A stretch of mostly helical surface, rich in glutamate and aspartate and dotted with hydrophobic side chains, is where this minibinder sits on its target. The target is a sigma-70 family RNA polymerase sigma factor from Sharpea, possibly just one domain of it, and the 79-residue binder meets it with its second and third helices. All structures and outcomes here come from computation rather than measurement.

Target sequence: MTIEDTRNYLNNYKALLDKIEYLEAKADGLKSPSFQAIRGYSTRNINDIMDDIGELVRKMEEIEDFIELLDNPSELLAIRYRYIDGMKLEDIAENMSYSVRSVAYFLSKGVKHLTDIANAEGLSLPCGTRARRK

Starting binder: SIVAEQVAESDRLVGAAERAHASGRDLPTVIQDLRTQELVLLLLSRRPSVTDRERAAIRQASDRLFHAKDALKKRLAAQ

In silico complex, binder last:
Amino acid sequence: MTIEDTRNYLNNYKALLDKIEYLEAKADGLKSPSFQAIRGYSTRNINDIMDDIGELVRKMEEIEDFIELLDNPSELLAIRYRYIDGMKLEDIAENMSYSVRSVAYFLSKGVKHLTDIANAEGLSLPCGTRARRK
Amino acid sequence: SIVAEQVAESDRLVGAAERAHASGRDLPTVIQDLRTQELVLLLLSRRPSVTDRERAAIRQASDRLFHAKDALKKRLAAQ
Repeated sequence: MTIEDTRNYLNNYKALLDKIEYLEAKADGLKSPSFQAIRGYSTRNINDIMDDIGELVRKMEEIEDFIELLDNPSELLAIRYRYIDGMKLEDIAENMSYSVRSVAYFLSKGVKHLTDIANAEGLSLPCGTRARRK
Repeated sequence: SIVAEQVAESDRLVGAAERAHASGRDLPTVIQDLRTQELVLLLLSRRPSVTDRERAAIRQASDRLFHAKDALKKRLAAQ
């Protein structure tokens, strides 16, 4: 596992969040009367979308659980602001009352520490699906 | 407003988390409720209709949920 592999895994959070927003919009469209008249309403289609959203949420929760392996509170919070909340470095720095340089340091150390944890525990980050430890 | 409603709901969940922390009961359930509400706030904050003031309030509520959840996770790990 490389540092770049860890960053790619963390960046997947935003992709999952974007997919949920797309599926929510799709589900709302399927409930509209004009869609029901054109397509023939089916509760199976909406249930399938809800199942897909549930699977995406479980994947997002796996990323959250991984981030929370960090022991350092500043690293944990900076990683969370950057990769979950999608905040820019300047906004993270303002919110944490640190310099941008210090935020960049905490992010870099956080990613390195997460990479070290993944390697020590034999975790395989799914940018290419791998077996979980034990 | 929906923002005011979700901030209020978040504060109710933080209160529930404080009670769960004190009692040591229902920790996994309350932790899950907190992380679900964190996701609700995240999705709400991305709506174009949300103002900068509202987004700041959501961020503050999200921080309270995160700290409450962190405290419960630590309590659970100590059991």

Each mutant is built on, and compared with, the working design, meaning the best one so far.

## Positions 46 and 66

What does R46K/F66H do? Predicted affinity is far lower. In the starting binder, Arg46 forms salt bridges with target Asp18 and Glu21, while Phe66 rests against target Leu76, Leu77 and Arg80. The mutant cannot be placed reliably, and the two mutations' effects cannot be separated.

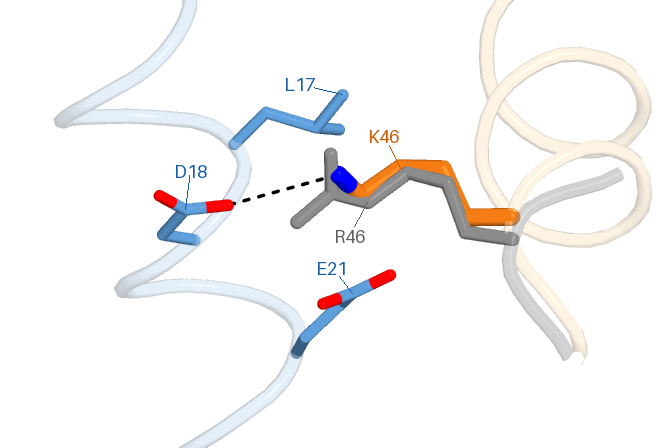
R46K near target Leu17, Asp18 and Glu21, with the old side chain gray, the new one orange and target residues blue. Here and below, any dashes link polar atoms that lie close in one sampled model; a bond that most other predictions lack is treated as absent in the text.

## Glutamine at 66

How does F66Q fare alone? It gives far lower predicted affinity, with no dependable binding geometry. A polar amide is probably a poor substitute for the binder's phenyl ring against target Leu76 and Leu77.

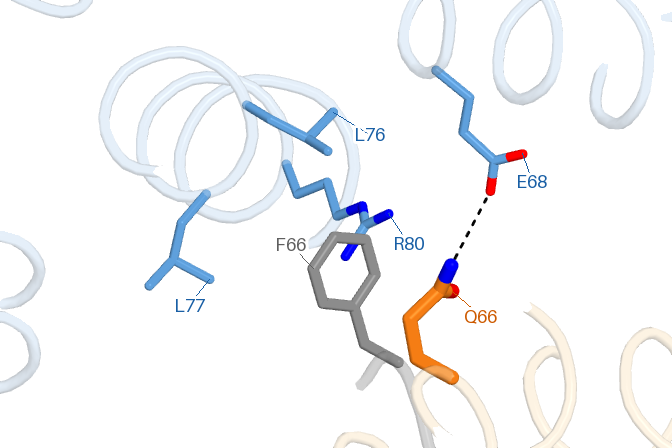
F66Q beside target Glu68, Leu76, Leu77 and Arg80.

## Tryptophan at 43

What about L43W? Predicted affinity drops sharply. Binder Leu43 nestles against target Leu17 and Ile20, and with tryptophan no convincing complex emerges. The indole is hydrophobic too, but may be too bulky for this spot.

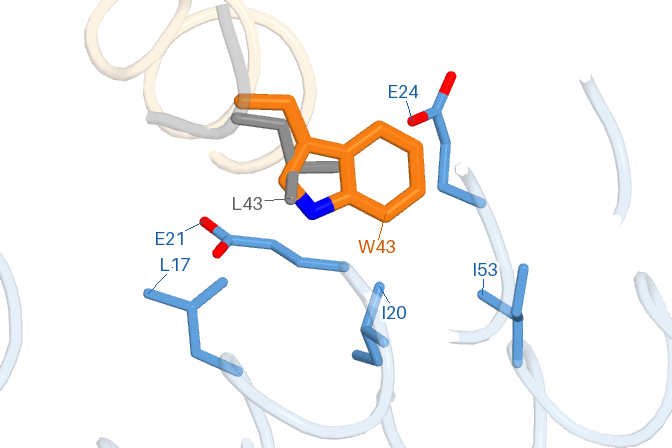
L43W among target Leu17, Ile20, Glu21, Glu24 and Ile53.

## Positions 25 and 59

What comes of R25E/R59Q? Predicted affinity is higher, and this becomes the working design. Binder Arg59 leaned on target Met87, whereas Gln59 hydrogen-bonds to target Asp85. Position 25, in a binder loop, makes no lasting contact with either side chain. Because the mutations arrive together, neither can claim the gain.

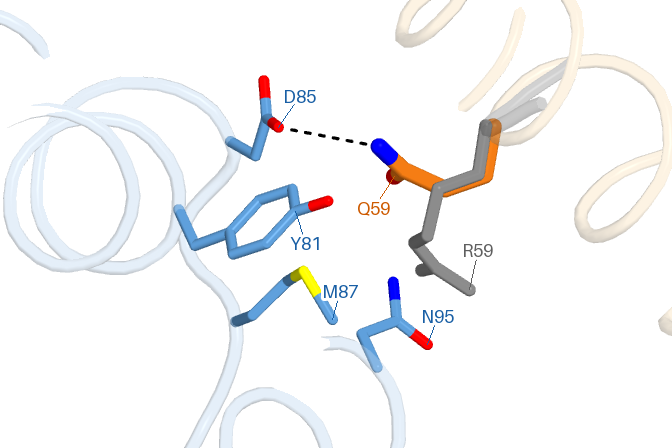
R59Q near target Tyr81, Asp85, Met87 and Asn95.

## Lysine at 35

Does R35K matter? Yes, predicted affinity is much lower. Binder Arg35 lies along target Glu61 and forms salt bridges with Glu64 and Asp65, while lysine keeps only the Asp65 bridge. Arginine's broad guanidinium group seems to span this acidic cluster in a way that an amine cannot.

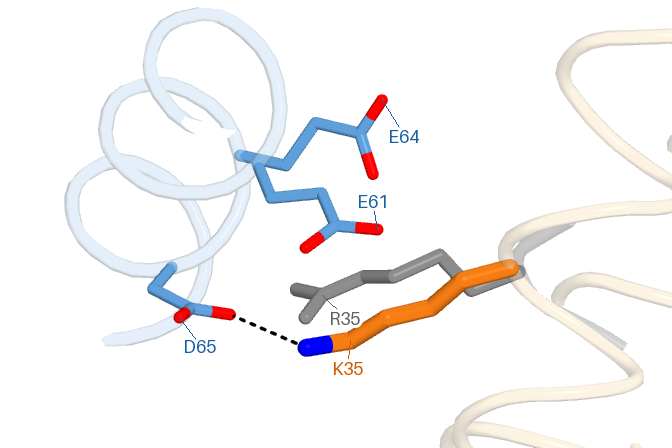
R35K facing target Glu61, Glu64 and Asp65.

## Arginine at 57

What changes with A57R? Predicted affinity stays about level, and the mutation is not kept. Neither side chain steadily engages the target from this point on the binder's third helix.

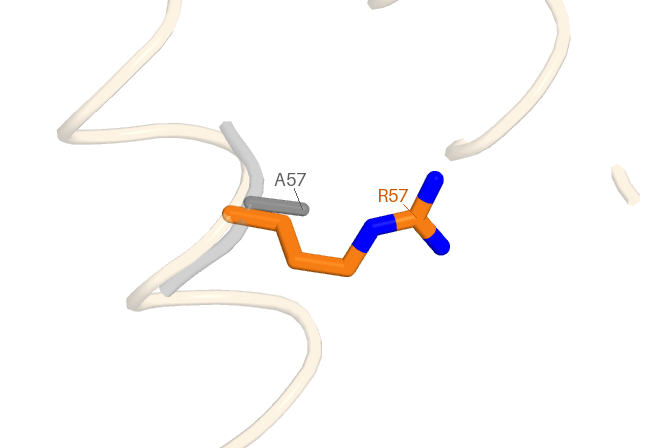
A57R, with no target residue near enough to draw.

## Positions 43 and 46

How does L43D/R46K turn out? The mutant has far lower predicted affinity and no trustworthy placement. Aspartate puts a charge where binder Leu43 met target Leu17 and Ile20, which is plausibly costly. Lysine may also disturb the binder's salt bridges to target Asp18 and Glu21, so either mutation could be responsible.

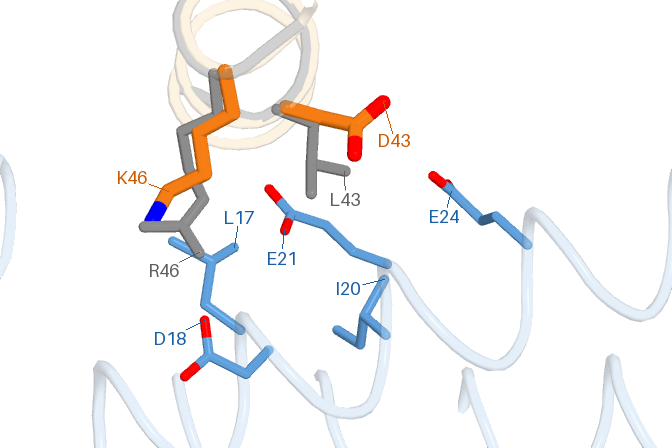
L43D/R46K laid onto the earlier design's pose, near target Leu17, Asp18, Ile20, Glu21 and Glu24.

## Leucine at 38

What is the effect of E38L? Predicted affinity rises, and the mutation joins the working design. Binder Glu38 formed a salt bridge with target Arg80, while leucine has no steady partner. Arg80 instead pairs with binder Asp63 and makes a backbone hydrogen bond with binder Ser62, and it no longer sits near the like charge of binder Lys69. The benefit may come from this rearrangement.

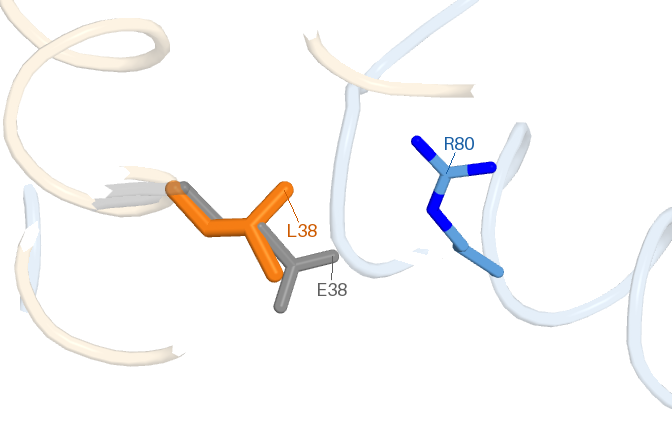
E38L beside target Arg80.

## Isoleucine at 70

Where does D70I lead? To higher predicted affinity, so it is carried forward. Binder Asp70 only grazed target Leu76, but isoleucine settles against both Leu76 and Glu68. A nonpolar side chain likely suits this leucine and its acidic neighbor better than a carboxylate does. Elsewhere, target Glu64 switches from binder Arg35 to Lys69, and target Arg80 loses its new links to binder Ser62 and Asp63.

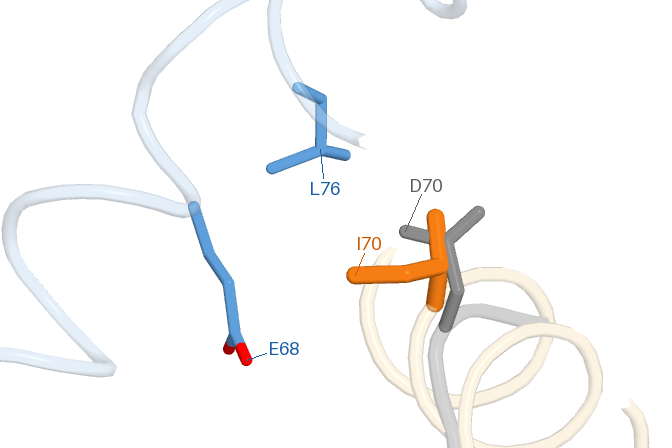
D70I next to target Glu68 and Leu76.

## Phenylalanine at 39

Does L39F shift anything? Predicted affinity is about the same, so leucine stays. Binder Leu39 touches target Val57, and the ring additionally reaches Ile20 and Met60. However, binder Leu43 loses its hold on target Leu17 and Ile20, and binder Gln32 its hydrogen bond, so gains and losses may cancel.

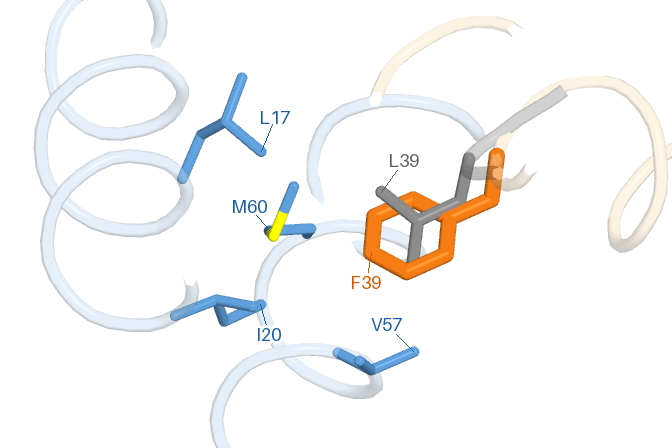
L39F among target Leu17, Ile20, Val57 and Met60.

## Arginine at 32

What happens with Q32R? Predicted affinity hardly moves, and the working design stands. Binder Gln32 hydrogen-bonds to target Glu61, whereas arginine finds no lasting partner despite its complementary charge. Nearby salt bridges also shift, but the hydrogen bond appears dispensable.

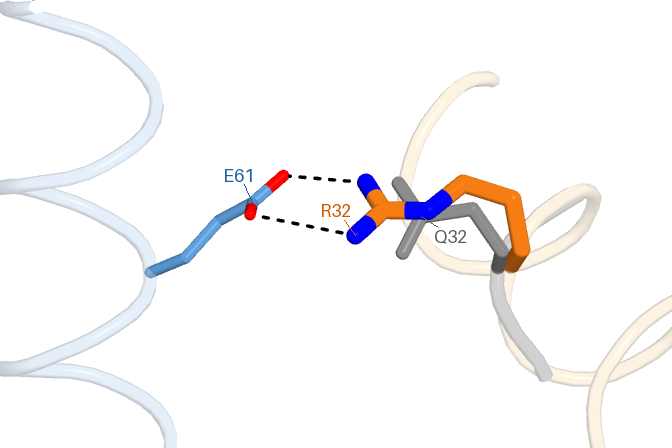
Q32R near target Glu61.

## Threonine at 40

And V40T? It leaves predicted affinity essentially unchanged and is set aside. Neither valine nor threonine at this binder position stays in contact with the target. A salt bridge between binder Arg35 and target Glu61 disappears without evident cost.

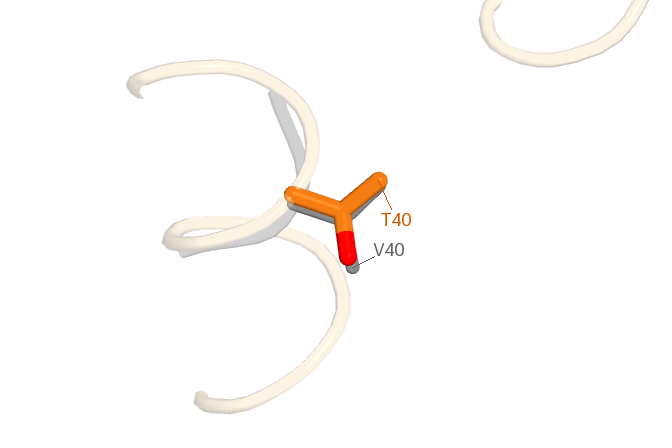
V40T, with no target residue within drawing range.

## Positions 42 and 66

What does L42R/F66Y bring? Predicted affinity is lower. Binder Leu42 lay against target Tyr13 and Leu17. Arginine hydrogen-bonds to Tyr13, touches Ile84 and bridges to Glu64 and Asp85, but it leaves Leu17 and approaches the target's positive Arg80. Meanwhile, binder Tyr66 lacks phenylalanine's contacts with target Leu76 and Leu77, and binder Ile70 also parts from Leu76. The lost hydrophobic contact may outweigh the new polar bonds, though neither mutation is tested alone.

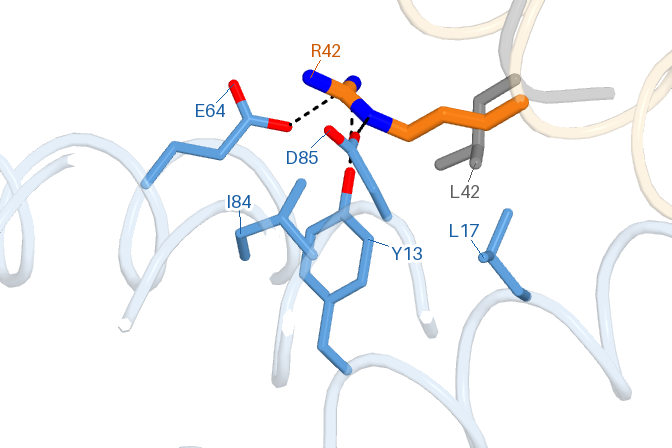
L42R among target Tyr13, Leu17, Glu64, Ile84 and Asp85.

## Arginine at 59

What if Q59R restores the original residue? Predicted affinity holds about steady, and glutamine remains. Its hydrogen bond to target Asp85 gives way to a salt bridge, plus contact with target Tyr81. This cautions against crediting the earlier paired gain to binder Gln59, although the binder has changed since then.

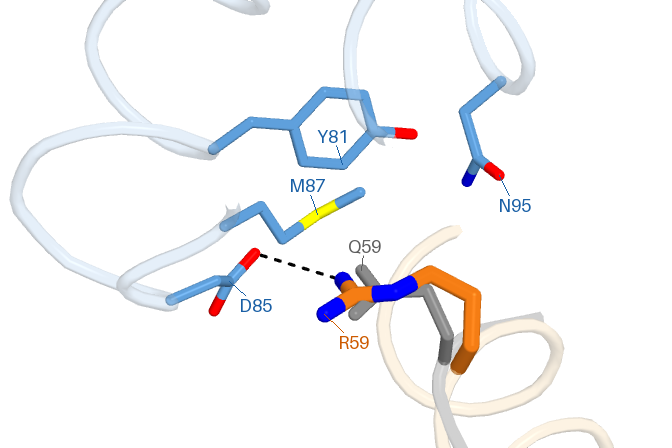
Q59R beside target Tyr81, Asp85, Met87 and Asn95.

## Asparagine at 67

Does H67N make a difference? Predicted affinity is similar, so histidine is retained. Neither residue has a persistent target contact. Binder Asp63 gains a salt bridge to target Arg80 while binder Phe66 slips off target Leu77, perhaps an even trade.

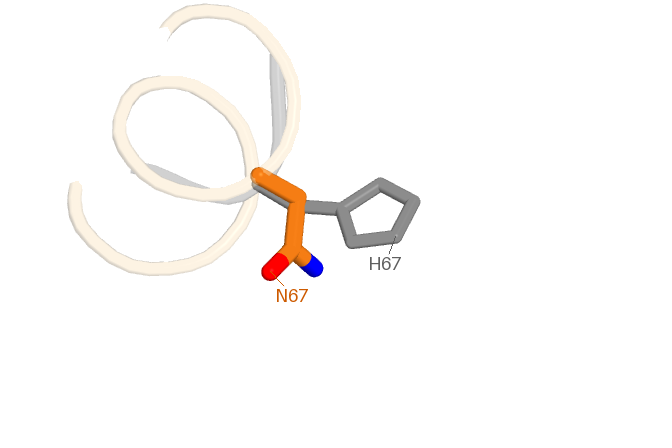
H67N, with no target residue close enough to appear.

## Positions 59 and 70

How does Q59R/I70R compare? It comes out lower in predicted affinity. Binder Arg59 again pairs with target Asp85, and since that mutation was neutral alone, I70R is the likely cause. Binder Arg70 still touches target Glu68 and Leu76, even adding a salt bridge and a hydrogen bond to Glu68. Yet binder Phe66 loses target Leu77 and binder Lys69 loses target Glu64, suggesting that the long, charged side chain unsettles its neighbors.

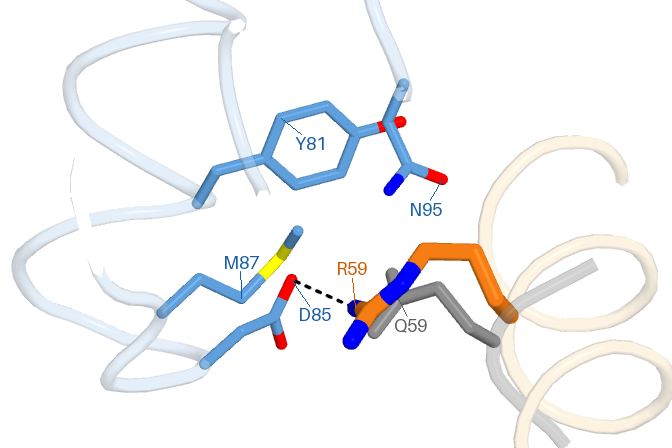
Q59R in the double mutant, near target Tyr81, Asp85, Met87 and Asn95.

## Lysine at 66

What follows from F66K? Predicted affinity falls steeply. Binder Phe66 fits against target Glu68, Leu76, Leu77 and Arg80, and the lysine mutant has no reliable docked arrangement. Lysine could in principle pair with Glu68, but it probably cannot replace the ring against the leucines, and Arg80 may repel it.

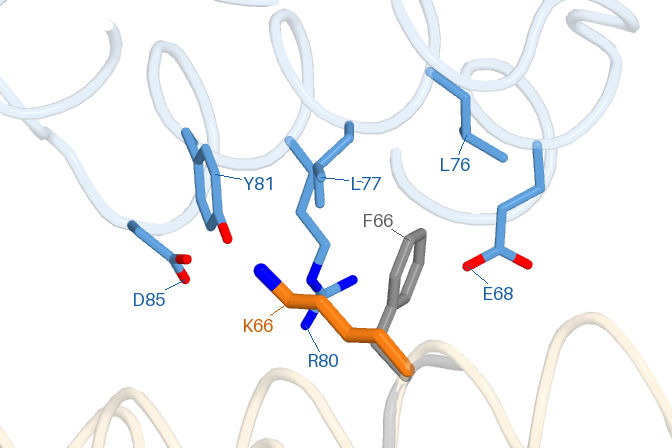
F66K laid onto the earlier design's pose, among target Glu68, Leu76, Leu77, Arg80, Tyr81 and Asp85.

## Valine at 42

How about L42V? There is little change in predicted affinity, and leucine is kept. Valine holds on to target Leu17 but no longer reaches Tyr13, so this binder position seems to tolerate a smaller hydrophobic residue.

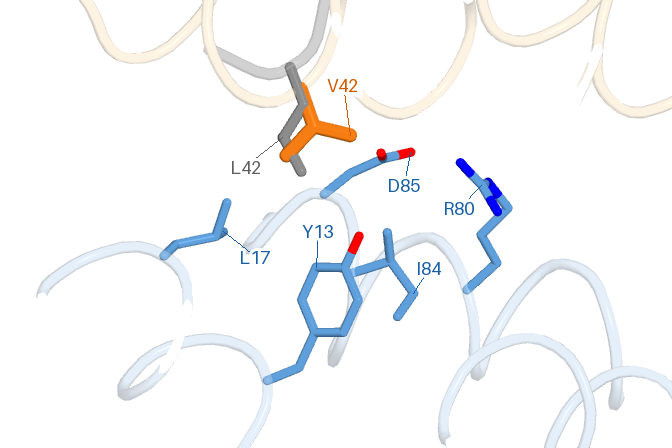
L42V near target Tyr13, Leu17, Arg80, Ile84 and Asp85.

## Isoleucine at 42, leucine at 66

What results from L42I/F66L? Predicted affinity is far lower. Binder Ile42 preserves the contacts with target Tyr13 and Leu17 and adds Ile84. Binder Leu66 keeps target Leu76 and Arg80 but misses Glu68 and Leu77. Given that valine is tolerated at 42, the missing ring is the likelier cause, though this pair cannot prove it.

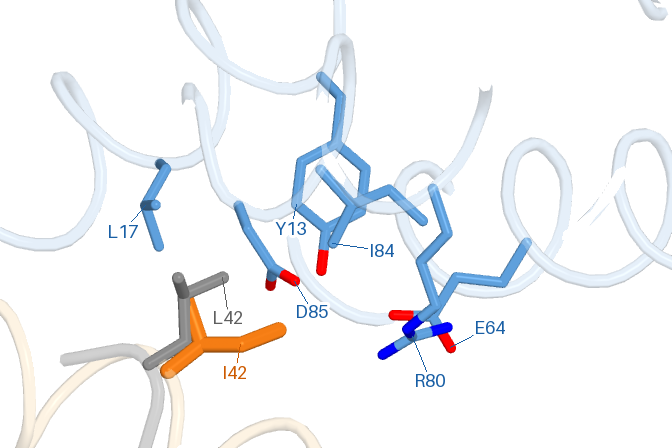
L42I among target Tyr13, Leu17, Glu64, Arg80, Ile84 and Asp85.

## What this target wants

The best design overall carries R25E/E38L/R59Q/D70I, and its predicted affinity is far higher than the starting binder's.

Final binder: SIVAEQVAESDRLVGAAERAHASGEDLPTVIQDLRTQLLVLLLLSRRPSVTDRERAAIQQASDRLFHAKIALKKRLAAQ

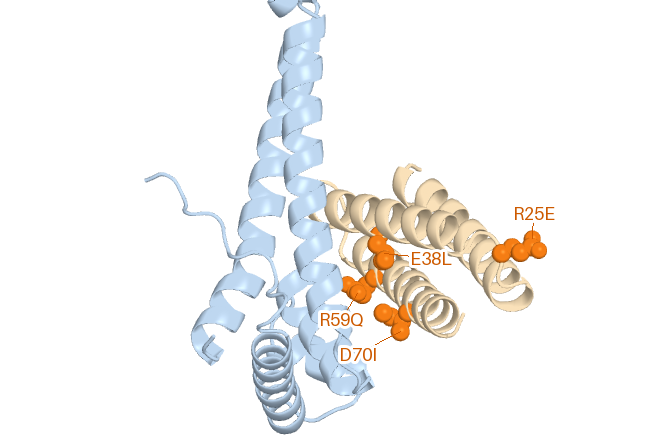
The whole final complex, with the target pale blue, the binder pale orange and side chains that differ from the start as orange spheres.

On the binder's third helix, the predictions favor phenylalanine at 66 and isoleucine at 70, covering the target patch around Leu76. Every mutant that replaces Phe66 has lower predicted affinity, and isoleucine outperforms both charged residues tried at 70. Binder Lys69 and Lys73 border this patch with salt bridges, though neither is tested.

On the second helix, they favor arginine at 35, facing the target's acidic cluster, and moderately sized hydrophobic residues at 42 and 43, against target Leu17. Binder Arg46 complements target Asp18 and Glu21, but is never changed alone. Leucine is preferred to glutamate at 38, even at the price of a salt bridge.

Binder positions 32, 39, 40, 57, 59 and 67 accept the single substitutions tried. What the predictions discourage is lysine at 35, tryptophan or probably aspartate at 43, and giving up hydrophobic contact around Phe66 for extra polar bonds.